A protein surface that mixes charged side chains with methionines and small polar groups poses a problem for any binder: it must cover the nonpolar atoms while compensating the polar ones for the water they lose. Our example is a mostly helical site on acyl carrier protein from Campylobacter, and the binder is a nanobody.

Target sequence: MTKKEFDNTLKQMALTRQEFCRLTGLAYSTVANWNDEKLPIPSWVGSWIENYEKAKSYESMRDQVFRIEKIK

Starting nanobody: QVQLVESGGALVQPGGSLRLSCAASGFLLRHFLTRWYRQAPGKEREWVAGMNENPSSTSYEDSVKGRFTISRDDARNTVYLQMNSLKPEDTAVYYCNVGYSHLYWGQGTQVTVSS

A model of the two together, with the target as the first chain:
Amino acid sequence: MTKKEFDNTLKQMALTRQEFCRLTGLAYSTVANWNDEKLPIPSWVGSWIENYEKAKSYESMRDQVFRIEKIK
Amino acid sequence: QVQLVESGGALVQPGGSLRLSCAASGFLLRHFLTRWYRQAPGKEREWVAGMNENPSSTSYEDSVKGRFTISRDDARNTVYLQMNSLKPEDTAVYYCNVGYSHLYWGQGTQVTVSS
């Protein structure tokens, strides 16, 4: 995953680098210093993002289902 | 049955404005990430703007930043794209999409910017 791909992926989820750092426990400077030449993005980041999307999709559906059941 | 219905596409002159709407039924938009995409003839569909569950959490593709605004009206269960300072390169079919995994798509609404 390139730095540009990482930044675009966060944008498309309306997720800031700051929130990514909060969720992963990384220091902001760690994420800010990633670069394709000397400090490439770790391979786990792509997998983390994929699982985050799945978890958020589940939460959206859970919250929708919970509200439908509460109305009844 | 989930439905997403886009509307508001039109022919406008360069520099004009349009407001697109995406009305949802069968679910509540406020629980989902919402995104606008566009597809010009002969091109791949491209991301334009997004808003997550928090309505202040928005993002934009660089070429539309400062000109386009995504917003949501929870009472109407509708997401909007306000498009200002329109340019001929904004000509496309605009689609709304809902869900982090791109679950639901609308049919699209045509925007044409031409002098």

All structures and binding outcomes here come from computation, and none has been measured. Numbering runs sequentially along each chain, without an antibody scheme, and mutations are always in the binder.

At the start, the binder's CDR1 loop lies along target residues Ser60 to Arg67 and also reaches Met13. CDR2 and the framework meet target Lys11 to Ala14, while CDR3 contacts target Met13, Glu53, Lys56 and Ser57. Each variant is built on, and compared with, the best design so far, called the working design.

We begin with histidine 31 to leucine and serine 59 to arginine. The predicted complex is tighter than the starting one. In CDR1, Leu31 keeps the backbone hydrogen bond to target Ser60 and the packing against Asp63 and Gln64, but loses Arg67. In CDR2, Arg59 trades a hydrogen bond to the target's Lys11 backbone for one to its Leu15 backbone and adds contact with Ala14. That reach may offset the like charge of target Lys11. Although binder Tyr100 loses some packing, both mutations carry forward.

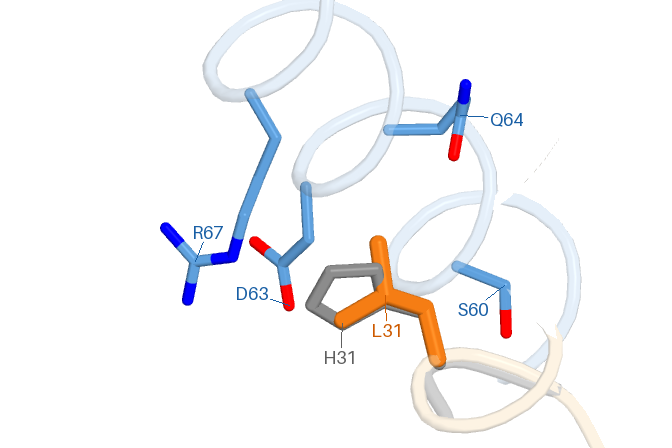
Histidine 31 to leucine, with the old side chain gray, the new one orange, and target Ser60, Asp63, Gln64 and Arg67 blue. In every panel, a dashed line is a polar contact in that particular model; the discussion ignores those that don't recur across predictions.

For leucine 28 to proline, arginine 30 to aspartate and serine 101 to arginine, the computed outcome is positive for binding. Asp30 replaces a like-charge encounter with target Arg67 by a salt bridge. Pro28 rests against target Gln64 and Arg67, giving up a backbone hydrogen bond, and Arg101 exchanges a hydrogen bond to target Ser57 for packing along Glu53, Lys54 and Ser57. The binder's own Glu53 also gains a salt bridge to target Lys56. Better charge matching plausibly helps, and all three mutations join the working design.

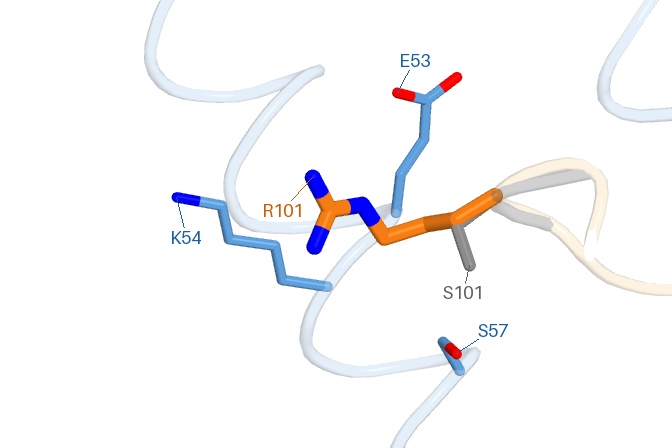
Serine 101 to arginine, beside target Glu53, Lys54 and Ser57.

With phenylalanine 32 to alanine, tyrosine 100 to glutamate and arginine 101 to glycine, the binder is predicted to be far looser. No reliable pose emerges, so we reason from what is removed: Phe32 covers target Ser60 and Met61, and the two CDR3 residues lie around target Glu53. Stripping these large side chains probably sacrifices much buried surface.

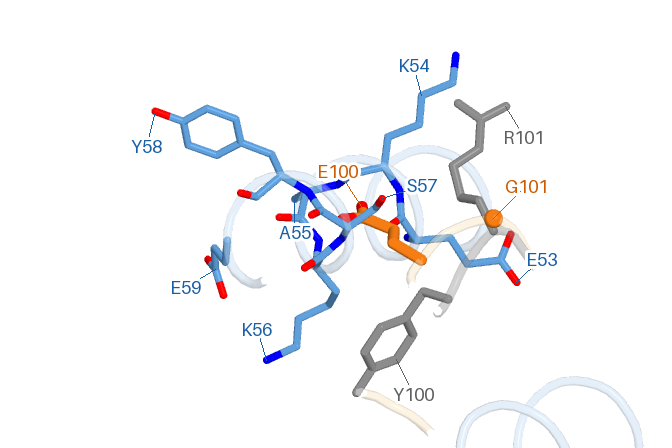
Tyrosine 100 to glutamate and arginine 101 to glycine, overlaid on the working design's pose near target Glu53 to Glu59.

Engineered into the working design, phenylalanine 27 to valine, arginine 59 to tyrosine and tyrosine 100 to isoleucine greatly loosen modelled binding. Val27 remains marginal, and Tyr59 keeps arginine's packing without its hydrogen bond to target Leu15. Binder Asn52 also loses its bond to the target's Ala14 backbone. Ile100 touches more of the target than tyrosine does, so extra contacts alone guarantee nothing.

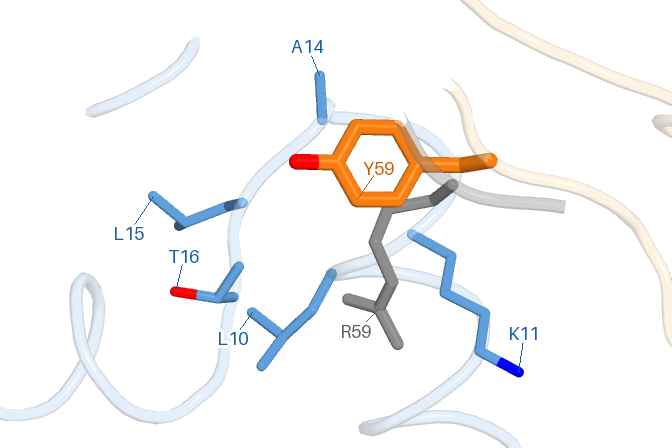
Arginine 59 to tyrosine, beside target Lys11, Ala14 and Leu15.

Examining tyrosine 100 to alanine with leucine 103 to phenylalanine, we find a large predicted loss of binding. The variant cannot be placed confidently. Alanine presumably cannot replace the ring lying against target Glu53 and Lys56, though added bulk at position 103, which only grazes target Met61, could contribute.

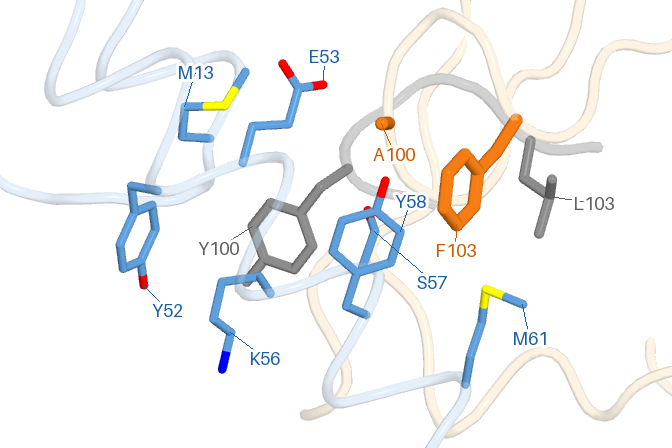
Tyrosine 100 to alanine and leucine 103 to phenylalanine, near target Glu53, Lys56 and Met61.

The complex bearing glycine 26 to leucine, leucine 33 to alanine and serine 57 to tyrosine is expected to be much looser. Its geometry is uncertain. Binder positions 26 and 57 hardly meet the target in the working design, whereas Leu33 sits against target Met13, making that hydrophobic pairing a plausible casualty.

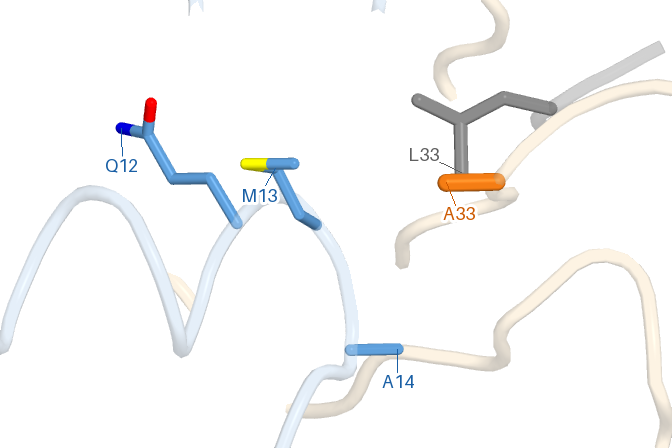
Leucine 33 to alanine, beside target Gln12, Met13 and Ala14.

Computed against the working design, phenylalanine 32 to tyrosine with threonine 58 to isoleucine is flat for binding. Tyr32 stays on target Ser60 and exchanges Met61 packing for a hydrogen bond to Gln64. Position 58 makes no lasting contact either way, and binder Asn52 loses its hydrogen bond. Gains and losses may cancel, and neither mutation is kept.

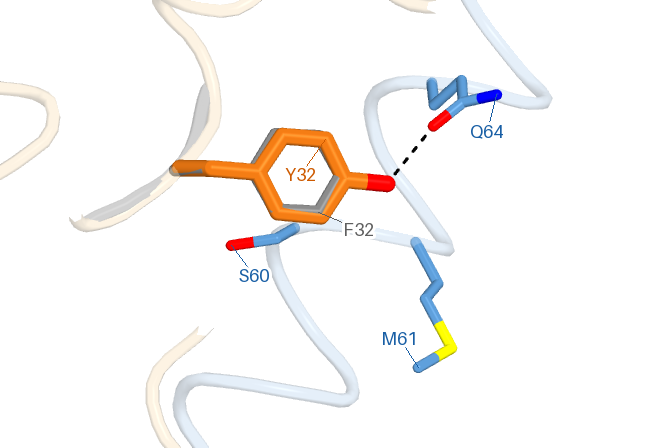
Phenylalanine 32 to tyrosine, beside target Ser60, Met61 and Gln64.

Pair leucine 31 to phenylalanine with phenylalanine 32 to tyrosine, and the binder is predicted to be looser. Tyr32 behaves as before, while Phe31 retains leucine's contacts and adds packing on target Ser60. Since Tyr32 appears tolerated in the previous variant, suspicion falls on the bulkier residue 31, although the contacts show no obvious fault.

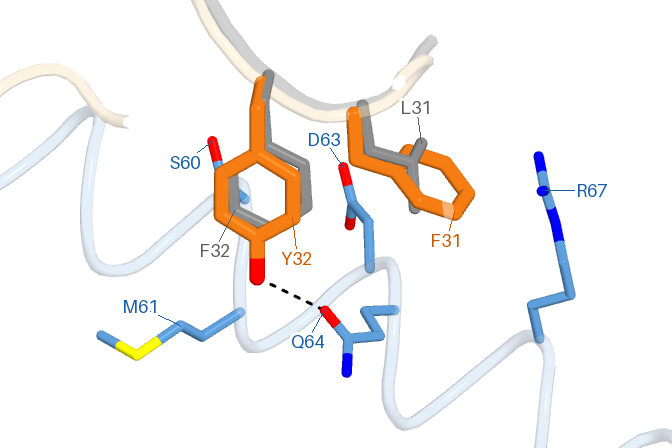
Leucine 31 to phenylalanine and phenylalanine 32 to tyrosine, near target Ser60, Met61, Asp63, Gln64 and Arg67.

Introducing leucine 31 to serine and arginine 35 to glutamine sharply weakens predicted binding. No dependable pose results. Serine offers little surface to target Asp63, Gln64 and Arg67, and glutamine may be too short to make arginine's hydrogen bond to the target's Gln12 backbone.

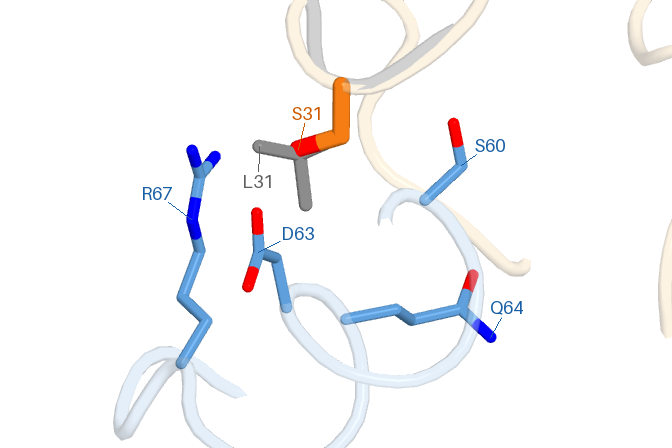
Leucine 31 to serine, overlaid on the working design's pose near target Ser60, Asp63, Gln64 and Arg67.

For glycine 26 to lysine, phenylalanine 27 to methionine and glycine 50 to asparagine, the result is a large loss in computed binding. Yet new hydrogen bonds form, from the Lys26 backbone to target Gln64 and from Asn50 to the target backbone at Lys11 and Gln12. Meanwhile binder Asn52 leaves target Ala14, and binder Glu53 loses its salt bridge. Filling the space beside glycine 50 may disturb CDR2.

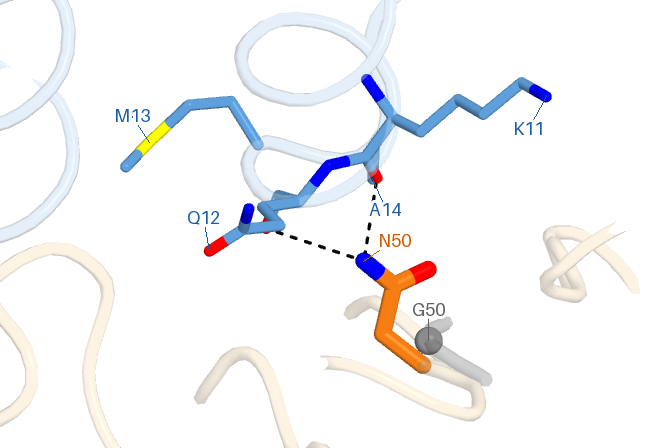
Glycine 50 to asparagine, beside target Lys11 to Ala14.

The modelled complex with glycine 26 to aspartate and proline 28 to tyrosine is about as tight as the working design's. Both new residues make backbone hydrogen bonds to target Gln64, and Tyr28 keeps the packing on target Arg67. This edge seems permissive, but the working design stays unchanged.

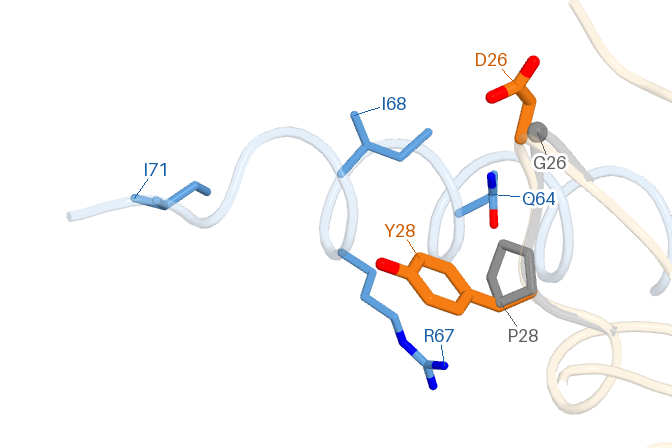
Proline 28 to tyrosine and glycine 26 to aspartate, near target Gln64, Arg67, Ile68 and Ile71.

Phenylalanine 32 to valine with glutamate 53 to glycine computes as strongly negative for binding. There is no trustworthy pose to inspect. Valine probably cannot span target Ser60 and Met61 as the ring does, and glycine has no charge to offer target Lys56.

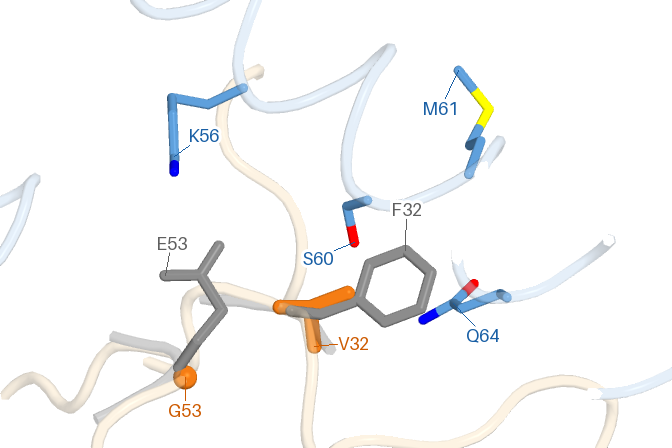
Phenylalanine 32 to valine and glutamate 53 to glycine, near target Lys56, Ser60 and Met61.

With glutamate 53 to aspartate, arginine 59 to histidine and arginine 101 to aspartate, the binder is expected to hold more loosely. Asp53 loses the salt bridge to target Lys56, and His59 the hydrogen bond to target Leu15. Asp101 bonds to target Ser57 but leaves its Glu53 and Lys54. All three side chains are shorter, suggesting that reach matters even when charge is conserved.

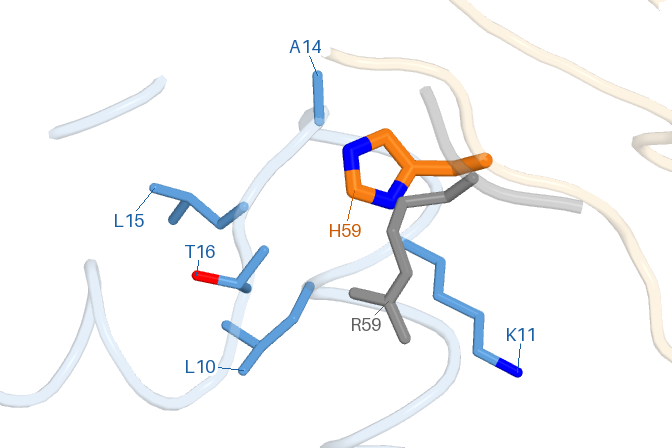
Arginine 59 to histidine, beside target Lys11, Ala14 and Leu15.

Built into the working design, phenylalanine 27 to leucine, aspartate 30 to glutamine and phenylalanine 32 to leucine loosen predicted binding greatly. Neutral Gln30 forfeits the salt bridge to target Arg67, and Leu32 merely brushes target Ser60 and Gln64. Leu27 stays peripheral. Hydrophobicity alone may be insufficient at position 32, though the effects cannot be separated.

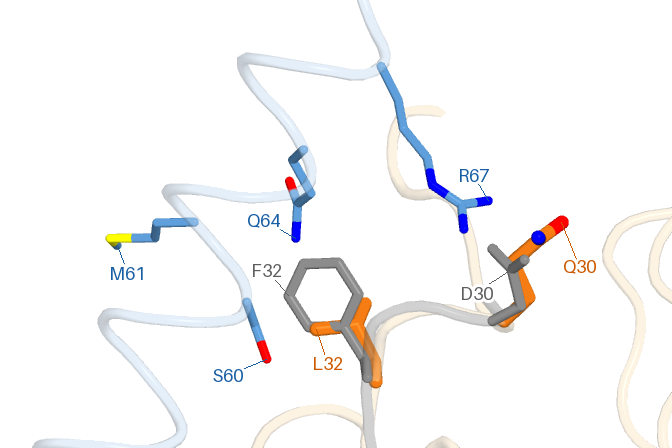
Phenylalanine 32 to leucine and aspartate 30 to glutamine, near target Ser60, Met61, Gln64 and Arg67.

Testing phenylalanine 32 to serine, leucine 33 to threonine and glutamate 53 to proline gives a large predicted loss. The pose is unresolved. Small polar residues replace the nonpolar partners of target Met61 and Met13, and proline removes the charge facing target Lys56. Any of these could be costly.

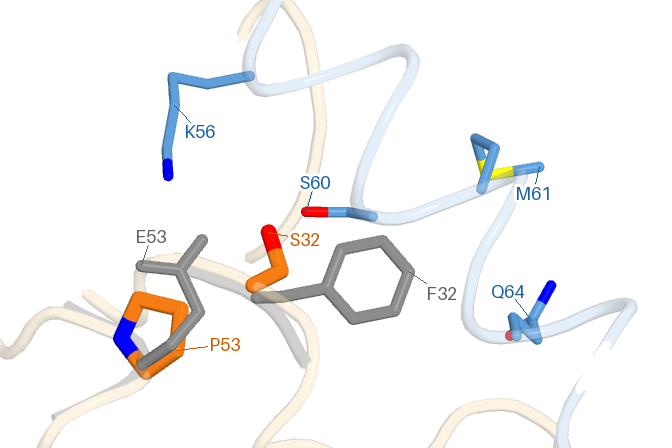
Phenylalanine 32 to serine and glutamate 53 to proline, overlaid on the working design's pose near target Lys56, Ser60 and Met61.

The complex carrying phenylalanine 32 to proline, glutamate 53 to glutamine and arginine 59 to methionine is predicted to be far looser. Again no pose is convincing. Proline removes the ring and may distort CDR1, glutamine cannot form a salt bridge with target Lys56, and methionine's side chain cannot donate a hydrogen bond to target Leu15.

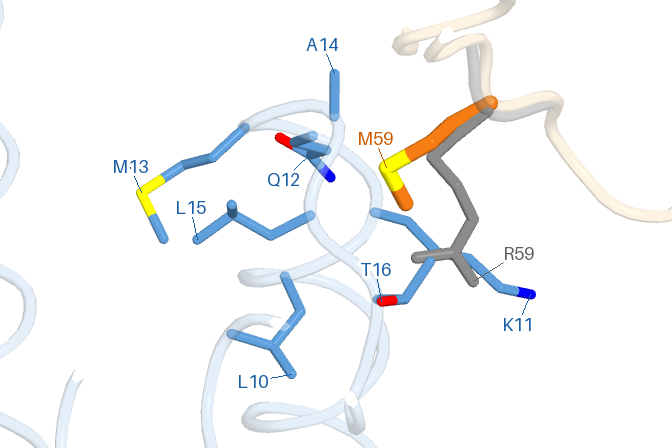
Arginine 59 to methionine, overlaid on the working design's pose near target Leu10 to Thr16.

For glycine 26 to asparagine, phenylalanine 27 to alanine and leucine 33 to tyrosine, the computed outcome is strongly negative. Asn26 gains a backbone hydrogen bond to target Gln64, and Tyr33 still meets target Met13. However, binder Phe32 loses target Met61, and binder Asn52 its hydrogen bond. The larger residue 33 may displace its neighbours, or Ala27 may leave the loop unsupported.

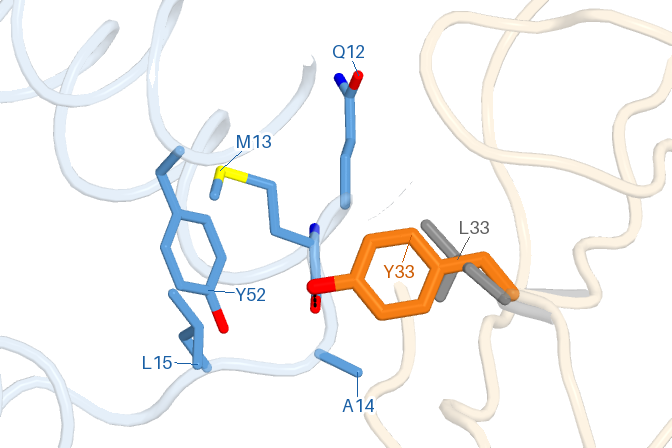
Leucine 33 to tyrosine, beside target Met13, Ala14 and Tyr52.

With phenylalanine 27 to serine, proline 28 to valine and leucine 33 to phenylalanine, the binder is modelled as much looser. The pose shifts: Phe33 extends from target Met13 to Glu53 and Lys56, and Val28 moves onto target Met61 and Val65. New contacts apparently fail to repay the lost salt bridge to target Arg67 and backbone hydrogen bond to target Ser60.

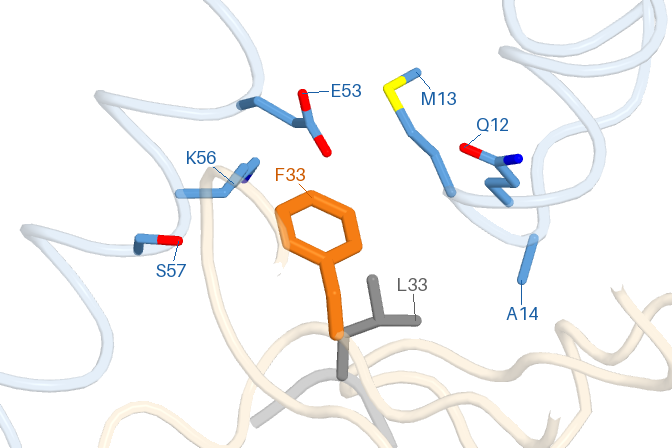
Leucine 33 to phenylalanine, beside target Met13, Glu53 and Lys56.

Introducing glycine 26 to tyrosine and tyrosine 100 to isoleucine greatly weakens computed binding. Tyr26 only skims target Gln64. Ile100 adds contacts with target Met13, Tyr52 and Ser57, while binder Asn52 loses its bond to target Ala14. Both Ile100 variants share this pattern, suggesting that a branched side chain substitutes poorly for the flat ring.

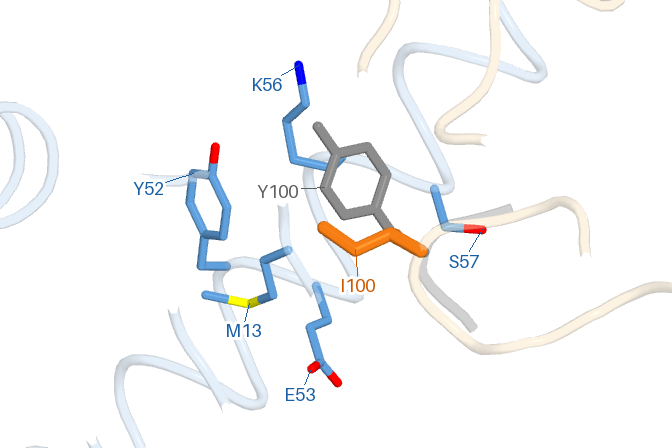
Tyrosine 100 to isoleucine, beside target Met13, Tyr52, Glu53, Lys56 and Ser57.

The best design overall is therefore the second variant, carrying Pro28, Asp30, Leu31, Arg59 and Arg101. It is predicted to bind far better than the start, with moderate confidence in the modelled interface.

Final sequence: QVQLVESGGALVQPGGSLRLSCAASGFPLDLFLTRWYRQAPGKEREWVAGMNENPSSTRYEDSVKGRFTISRDDARNTVYLQMNSLKPEDTAVYYCNVGYRHLYWGQGTQVTVSS

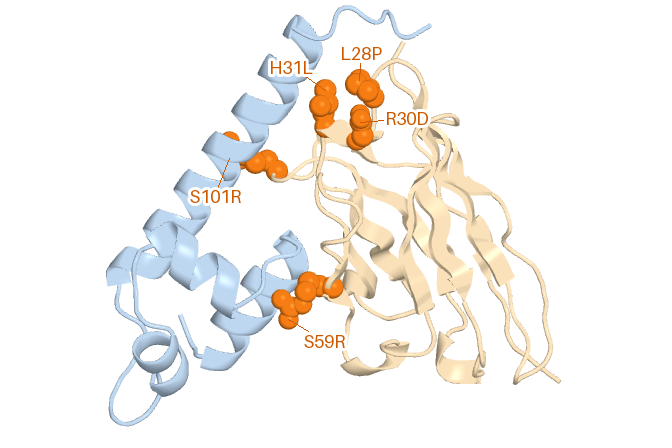
The final complex, with the target pale blue, the binder pale orange and side chains that differ from the start as orange spheres.

What does this target want? Because the mutations come in groups, each preference is an inference. The predictions favor aromatic rings at binder positions 32 and 100, against target Ser60 and Met61 and target Glu53 and Lys56 respectively, with medium-sized leucines at binder positions 31 and 33. They favor acids facing the target's basic residues: binder Asp30 to Arg67, binder Glu53 to Lys56 and the unvaried binder Asp62 to Lys11. Binder Arg35, Asn52 and Arg59 supply hydrogen bonds to the target backbone from Gln12 to Leu15, while binder Arg101 provides long-reaching packing.

The predictions argue against removing those rings, shrinking or enlarging the leucines, and shortening or neutralizing the charged partners. Binder positions 26 and 28 allow some freedom, but binder Phe27 is best left alone: it scarcely contacts the target, yet every variant replacing it is predicted to bind far more weakly.